# Reading an antibody interface on a RidA family protein

The surface this antibody Fv covers on its target, a RidA family protein, is mostly helical. One helix runs through the site, presenting a leucine, a histidine and several alanines among long charged side chains. Nearby helical segments add aromatic residues, and loops supply a largely polar rim.

Target sequence: MTDAIISSRAPAPVGPYPHARRAGQLLFLSGIGPRQAGSSEIPGVELDERGEVVSYDFALQCHAVFRNIKAVLAEAGTSWNRIVDVTVFLTDMKKDFATFNRIYAEYFTEHQPCRTTVEVNRLPTPIAIELKVIATIE

Starting binder: VH: QVQLQESGAGLVKPSETLSLTCGVAGGRIRIDIWSWIRQPPGKGLEWIGEILYKYFTYYNPSLKSRVTISVDTSKSQFSLKLSSVTAADTAVYYCARVDFTNDRSFAFDYWGQGTLVTVSS VL: DIQMTQSPSILSASVGDRVTITCRASQSVRHFLAWYQQKPGKAPTLVIYDATHLFSGVPSRFSGTESGTEFTLTISSLQPDDFATYYCQQYRSFPLTFGQGTKLEIK

Backbone model:
């Protein structure tokens, strides 16, 4: 119960899970996407009539994901420099990887966690990026 | 090390648009979180809104219909526009920063010096 | 909106005194509270973040506490530089809100 983290500054989960869960000295964040807190809106996306992606602003979504991660870390009482592992899910590696790397580097200049980046066919909502993050607490 | 400086017209007529710019030196315009806060003379502080990157914004609901905050990354500046002003909008306007990557979470660690904007005929 | 209520509105004290300023939130803000110092004609400056953590460069005579929805700023031995107005601010929930301020005056 006290190990589950919900942040009011991050978008409400779309299912029955917290934003993060504490286990000993580790904090496991749920997959964090680019939605804005207090909204179902996905920044920088254009959808067709069937809800399929027509276009998207990848850079905007990327910055939004990082802001949401910061909100969850702050709620848990830990910090950006405590992130130890990052898994990156992209929907279009060829198009977006170089842009992802440039933006990522701005956030991880001094402290650099382990990282895995993969392409996936789809994510649960019409988004271009989602991150899975593990941090330490203390 | 980080310096913020507000600029813009100090006198604005009622019903017109208040427009301010904050110049940023030593901060990271692209990743830090940038806010506007105001203080009517002799009164307390009111948060206006914030922006991350060019378009990821949150605004105070009391002002939301009249407020636009924007970023110009090439000039290392962010801006405030407040439309349809009245005498109630007379205040000292401050820009402020949240350092994204440090351990101070969402506290404002650096503020500009402030600029008085008077709304008067 | 979360209301932040400070007390007292004005506090008169002498150099060397121990003073405590109180801030109460209308609902839980957990540790998401900052204290700012503002001198006349100047911008606010950060003193305490996350309820209890001293901002870099702030003298150790400043401290913060939290208990439920009640927060305090304490100055253990006032110096001439400490006479100012102090504001608390919550950053748990939007909109971000400030207390109305406490003016600390020389007696």
């Amino acid at each position: 119960m006290t190990d589950a983290i919900i942040s009011s500054r991050a978008p409400a989960p779309v299912g029955p899970y917290p934003h993060a869960r504490r286990a000993g000295q580790l904090l496991f964040l749920s997959g964090i996407g680019p939605r804005q807190a207090g909204s179902s809106e996905i920044p920088g996306v254009e959808l067709d009539e069937r809800g399929e992606v027509v276009s998207y602003d990848f850079a905007l979504q990327c910055h939004a994901v990082f802001r949401n991660i910061k909100a969850v870390l702050a709620e848990a009482g830990t910090s950006w420099n405590r992130i130890v592992d990052v898994t990156v899910f992209l929907t279009d590696m060829k198009k977006d990887f170089a842009t992802f790397n440039r933006i990522y580097a701005e956030y991880f200049t001094e402290h650099q966690p382990c990282r895995t980046t993969v392409e996936v066919n789809r994510l649960p909502t019409p988004i271009a990026i989602e991150l899975k993050v593990i941090a330490t607490i203390e | 090390q980080v310096q913020l400086q507000e600029s813009g017209a100090g006198l604005v007529k009622p019903s017109e648009t208040l427009s301010l710019t904050c110049g940023v030196a030593g901060g990271r315009i692209r990743i830090d979180i940038w806010s506007w806060i105001r203080q009517p003379p002799g009164k307390g502080l009111e948060w206006i809104g914030e922006i991350l990157y060019k378009y990821f914004t949150y605004y105070n609901p009391s002002l939301k219909s009249r407020v636009t905050i924007s970023v110009d990354t090439s000039k290392s500046q962010f801006s405030l526009k407040l439309s349809s002003v009245t005498a109630a909008d007379t205040a000292v306007y401050y820009c402020a920063r949240v350092d994204f990557t440090n351990d101070r979470s969402f506290a404002f660690d650096y503020w500009g010096q402030g600029t008085l904007v008077t709304v008067s005929s | 909106d979360i209301q932040m209520t400070q007390s007292p509105s004005i506090l008169s004290a002498s150099v060397g005194d121990r003073v405590t300023i109180t801030c109460r939130a209308s609902q839980s803000v957990r540790h998401f509270l900052a204290w700012y110092q503002q001198k006349p004609g100047k911008a606010p400056t950060l003193v305490i973040y996350d309820a209890t953590h001293l901002f870099s460069g702030v003298p150790s005579r400043f401290s913060g506490t939290e208990s439920g929805t009640e927060f305090t700023l304490t100055i253990s031995s006032l110096q001439p530089d400490d006479f100012a107005t102090y504001y608390c601010q919550q950053y748990r929930s939007f909109p971000l809100t400030f207390g109305q301020g406490t003016k600390l005056e020389i007696k």

Binder residues carry H: for the heavy chain or L: for the light chain, and target residues have no prefix. Numbering is sequential along each chain and follows no antibody scheme. All structures and outcomes here are computed, and none has been confirmed by experiment.

In the starting model, CDR-H2 lies over L60, H63 and R67 and reaches the loop at Q36. CDR-H1 meets E106 and Y107, while CDR-H3 covers the area around K70 and W80. The light chain sits by A74, E75 and the loop holding S8 and R9. Each mutant is built on the running best, initially the starting binder, and compared with it.

## 1. L:R92T

With L:R92T in place, the binder is predicted to match the running best. This CDR-L3 arginine forms a salt bridge with E75 and a backbone hydrogen bond to S8. Threonine keeps the backbone bond but gives up the bridge, and neighboring L:S93 loses its hydrogen bond to S8. Neither loss seems to cost much. The arginine stays.

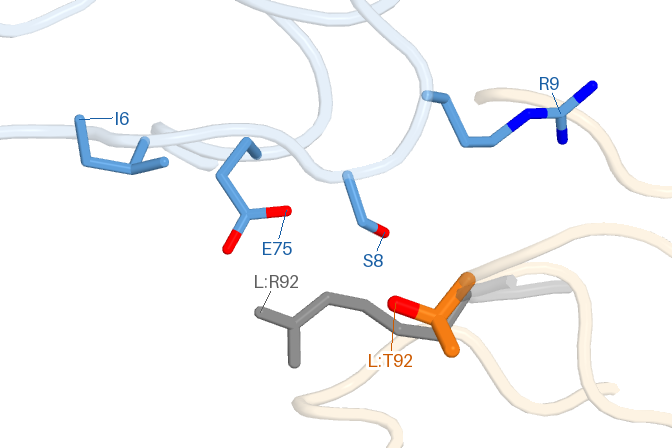
L:R92T beside target residues I6, S8, R9 and E75, with the old side chain in gray, the new one in orange and the target's residues in blue. Dashes in these pictures mark polar contacts in a single prediction; the text counts only contacts that most of the models share.

## 2. H:Y55E

For predicted binding to the target, H:Y55E is beneficial. The CDR-H2 tyrosine rests against L60, as does the glutamate, and H:L52 gains contact with H63. The new negative charge sits close to D57, which would normally be unfavorable. A small settling of the loop may outweigh that, but the contacts do not clearly explain the gain. H:Y55E is carried forward.

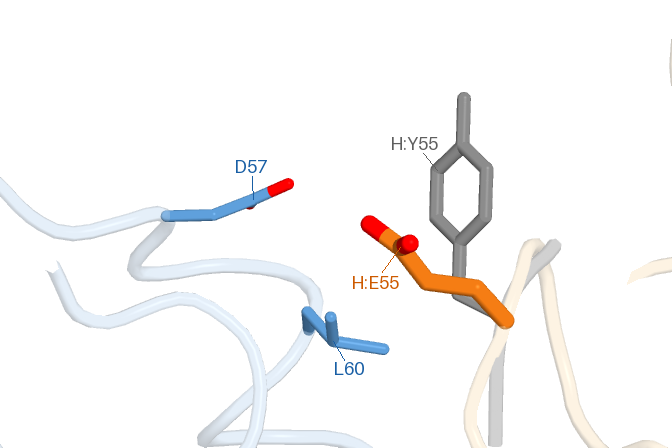
H:Y55E with target residues D57 and L60.

## 3. H:Y53L

H:Y53L is a probable impairment to modelled binding. The tyrosine, also in CDR-H2, spreads across A59, L60 and H63 on the central helix, whereas leucine reaches only H63. The close approach of H:E55 to D57 disappears too, yet the mutant still falls behind. This patch seems to suit a broad ring better than a shorter, branched side chain, and the tyrosine is kept.

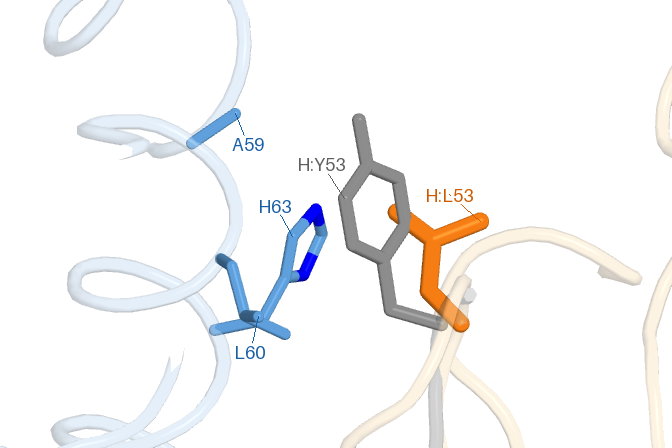
H:Y53L with target residues A59, L60 and H63.

## 4. L:F32V

Here the mutation is L:F32V, and computed binding is enhanced by it. The CDR-L1 phenylalanine lies against A74 and E75, while valine only grazes A74. Next door, L:H31 picks up contact with G77 in the loop beyond the helix. Removing the bulky ring may let CDR-L1 fit more comfortably around the helix end. L:F32V joins H:Y55E in the running best.

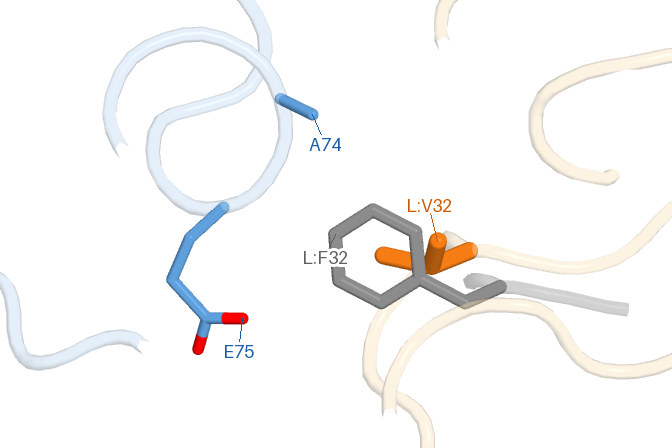
L:F32V with target residues A74 and E75.

## 5. H:R30H

When it comes to H:R30H, predicted binding stays where it was. The CDR-H1 arginine makes a salt bridge with E106. Histidine leans against the same glutamate and hydrogen-bonds to it, which suggests that a polar partner can serve here without a full positive charge. The running best keeps its arginine.

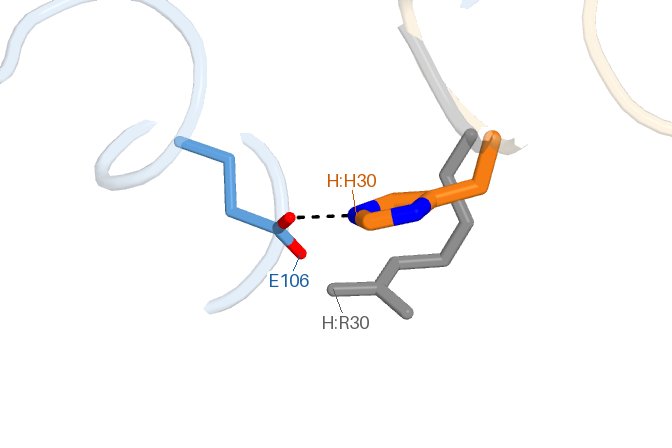
H:R30H with target residue E106.

## 6. H:F106N

With H:F106N in place, the binder is predicted to underperform the running best by a wide margin. This CDR-H3 phenylalanine nestles among R9, R67, K70, A71 and A74. Small alanines leave room for a ring, and the long stems of arginine and lysine can line it with hydrocarbon.

Asparagine merely brushes R9, K70 and A74. CDR-H2 also changes its hold: H:L52 leaves H63, H:Y53 leaves A59, and H:K54 loses a salt bridge it makes with D57 in the running best. New contacts from H:I33 to K70 and from H:F56 to L60 and H63 do not compensate. A small polar residue probably leaves this central space underfilled, and the mutation is dropped.

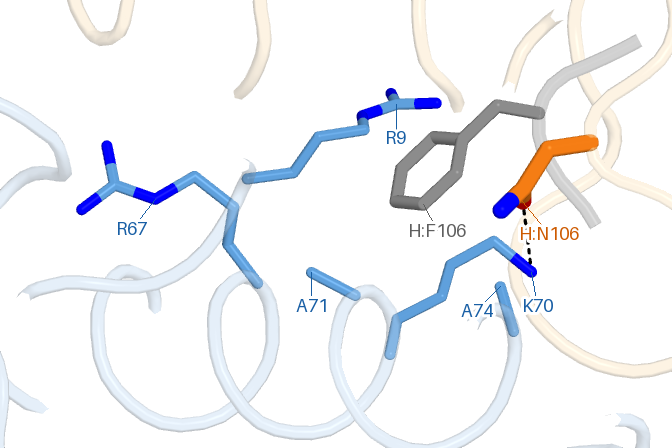
H:F106N with target residues R9, R67, K70, A71 and A74.

## 7. L:S93F

L:S93F is a probable wash for modelled binding. The CDR-L3 serine hydrogen-bonds to S8, and phenylalanine replaces that bond with nonpolar contact to the same residue. This rim position appears to accept very different side chains. The serine remains.

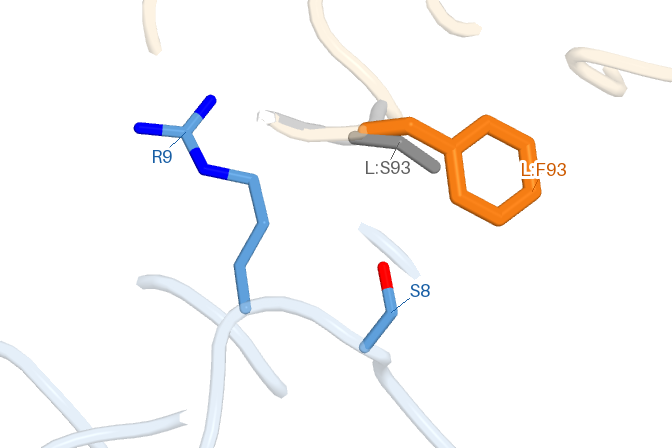
L:S93F with target residues S8 and R9.

## 8. H:F56L

For binding to the target, H:F56L is predicted to help. The CDR-H2 phenylalanine touches Q36, P43, A64 and R67, between the target's loops and its central helix. Leucine keeps P43 and A64, lets go of Q36, and reaches L60 and H63. Its link to R67 becomes a hydrogen bond from its own backbone, and R67 now meets H:Y58 in place of H:F106.

The branched side chain may fit the helix face better than a flat ring, though the rearrangement around R67 could also contribute. H:F56L is carried forward with H:Y55E and L:F32V.

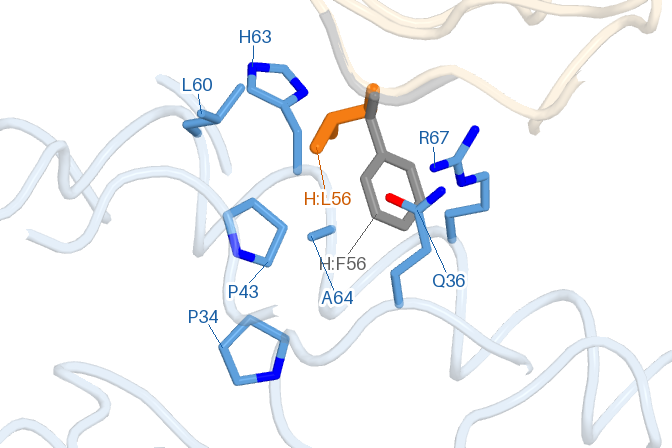
H:F56L with target residues P34, Q36, P43, L60, H63, A64 and R67.

## 9. H:T57S

H:T57S is examined next, and computed binding is unaffected. This CDR-H2 position hydrogen-bonds to Q36 through its backbone, which serine does as well. The threonine's extra methyl group seems to add little at the interface. The running best is unchanged.

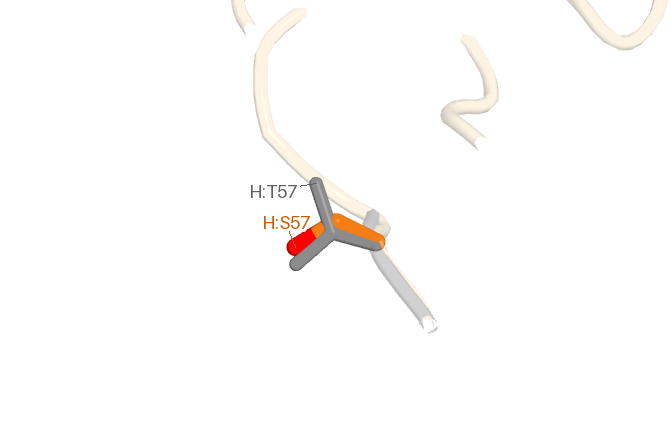
H:T57S, with no target residue near enough to be drawn.

## 10. L:Y91L

As for L:Y91L, expected binding holds steady. Tyrosine and leucine both support a backbone hydrogen bond from CDR-L3 to R9, so the ring appears unnecessary for that link. Elsewhere, H:I33 slips away from R67 without evident cost. The tyrosine is retained.

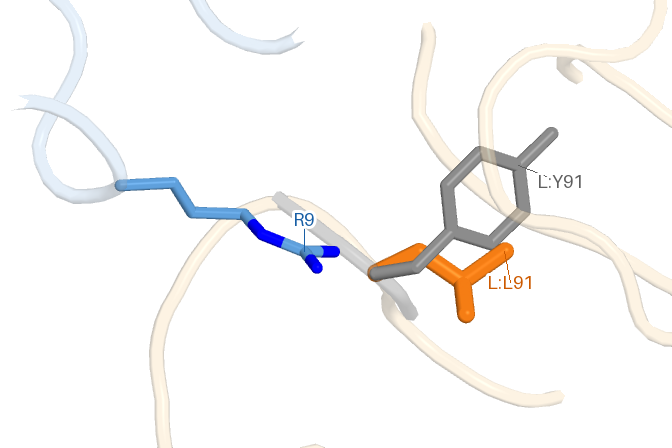
L:Y91L with target residue R9.

## 11. H:T101V

With H:T101V in place, the binder draws level with the running best in predicted binding. Valine has nearly the shape of threonine and sits against W80 and Y107 in the same way. A backbone hydrogen bond to N81 is lost, suggesting that shape counts for more than that bond at this CDR-H3 position. The mutation is not kept.

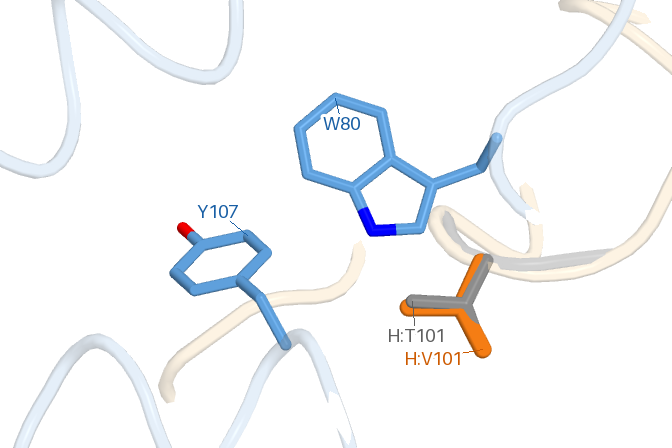
H:T101V with target residues W80 and Y107.

## 12. L:F94Y

For modelled binding, L:F94Y is inconsequential. Either ring lies along R9 from CDR-L3, and tyrosine adds a hydrogen bond to it. Such a bond may gain little when both partners could otherwise bond to water. Phenylalanine stays in the running best.

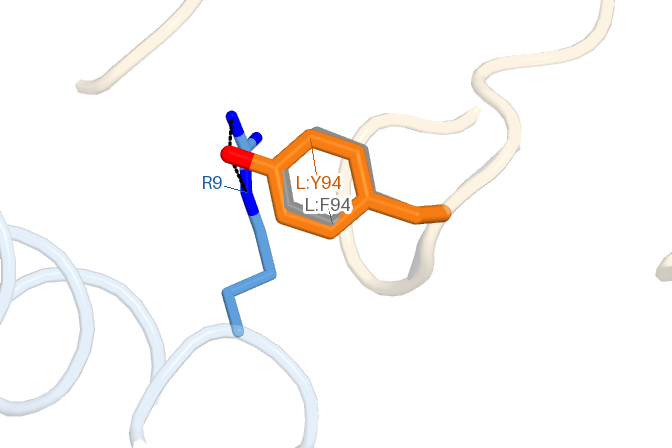
L:F94Y with target residue R9.

## 13. H:I31T

H:I31T comes out as a likely tie in predicted binding. The CDR-H1 isoleucine contacts E106 and Y107, and so does threonine. Both branch close to the backbone, and that shared shape may be enough against this partly polar surface. The isoleucine remains.

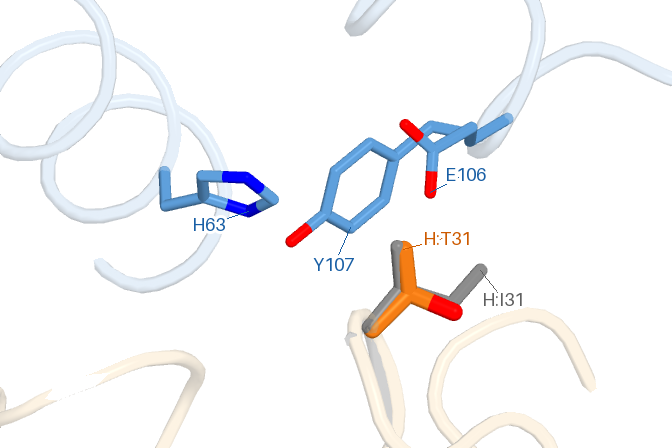
H:I31T with target residues H63, E106 and Y107.

## 14. H:S105G

Here the change is H:S105G, and it leaves computed binding much as it was. The CDR-H3 serine hydrogen-bonds to K70 through its backbone. Glycine preserves that bond with no side chain at all, so the hydroxyl looks dispensable. The running best keeps the serine.

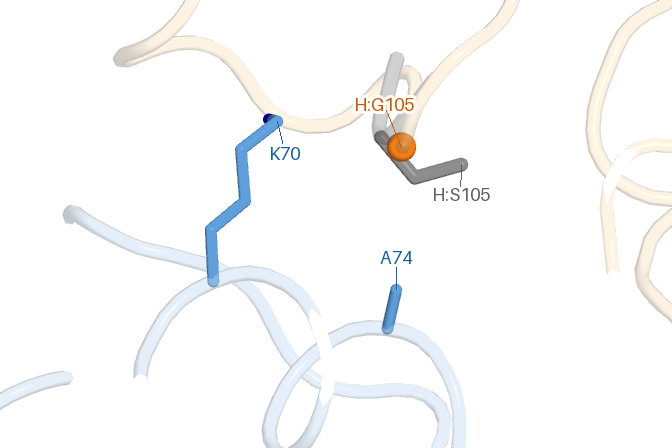
H:S105G with target residues K70 and A74.

## 15. H:F100M

When it comes to H:F100M, predicted binding stays about the same. The CDR-H3 phenylalanine fits against F66, R67, K70, W80 and Y107. Methionine loses F66 and W80 but keeps the rest, along with the backbone hydrogen bond to K70. Nearby, H:D99 gains a backbone bond to K70 while H:T101 loses its bond to N81. A flexible hydrophobic chain apparently covers enough of this patch, perhaps helped by the new bond. The phenylalanine is retained.

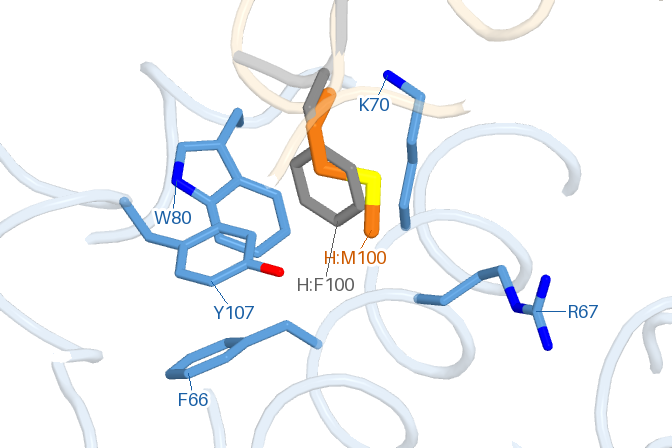
H:F100M with target residues F66, R67, K70, W80 and Y107.

## 16. H:E50V

With H:E50V in place, the binder is predicted to fall far below the running best. This CDR-H2 glutamate forms salt bridges with R9 and R67, linking a target loop to the central helix. Valine makes no lasting contact with the target. H:I33 also loses touch with R67, H:L56 loses its backbone bond to R67, and L:R30 no longer rests against E75. The negative charge probably offsets the arginines and positions them for other binder residues. The glutamate stays.

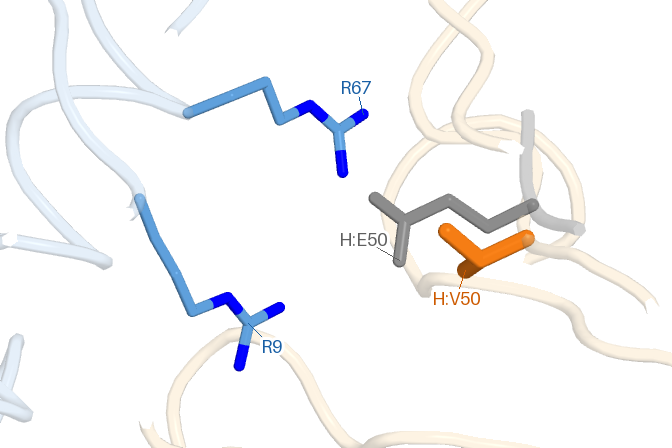
H:E50V with target residues R9 and R67.

## The resulting design

The best design overall is H:Y55E + H:F56L + L:F32V. Its predicted binding is far better than that of the starting binder, and its interface is modelled with confidence.

Final sequence: VH: QVQLQESGAGLVKPSETLSLTCGVAGGRIRIDIWSWIRQPPGKGLEWIGEILYKELTYYNPSLKSRVTISVDTSKSQFSLKLSSVTAADTAVYYCARVDFTNDRSFAFDYWGQGTLVTVSS VL: DIQMTQSPSILSASVGDRVTITCRASQSVRHVLAWYQQKPGKAPTLVIYDATHLFSGVPSRFSGTESGTEFTLTISSLQPDDFATYYCQQYRSFPLTFGQGTKLEIK

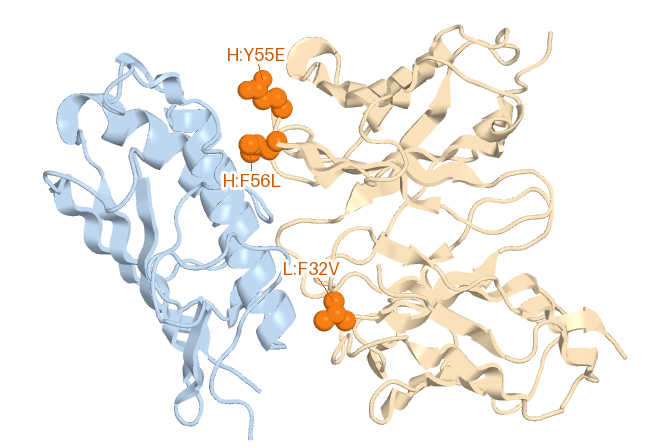
The whole final complex, with the target in pale blue, the binder in pale orange and the side chains that differ from the start as orange spheres.

## What this target wants from a binder

The predictions favor an interface carried by the heavy chain. They call for an acidic side chain at H:50 to meet R9 and R67, a large hydrophobic one at H:106 over A71 and A74, and a broad aromatic one at H:53 across A59, L60 and H63. Each preference rests on a single substitution, so closer relatives of these residues remain untested.

Bulk is not favored everywhere. Leucine is preferred to phenylalanine at H:56, and valine to phenylalanine at L:32. Glutamate is preferred to tyrosine at H:55, for reasons that remain unclear.

There is latitude at H:57, H:105, L:91 and L:92, where the backbone supplies a hydrogen bond that survives the change. H:100 accepts either phenylalanine or methionine, and H:30, H:31, H:101, L:93 and L:94 tolerate replacements that stay in touch with their main partners. What the predictions advise against is trading the H:53 ring for a shorter aliphatic chain and, above all, putting a small polar residue at H:106 or removing the negative charge at H:50.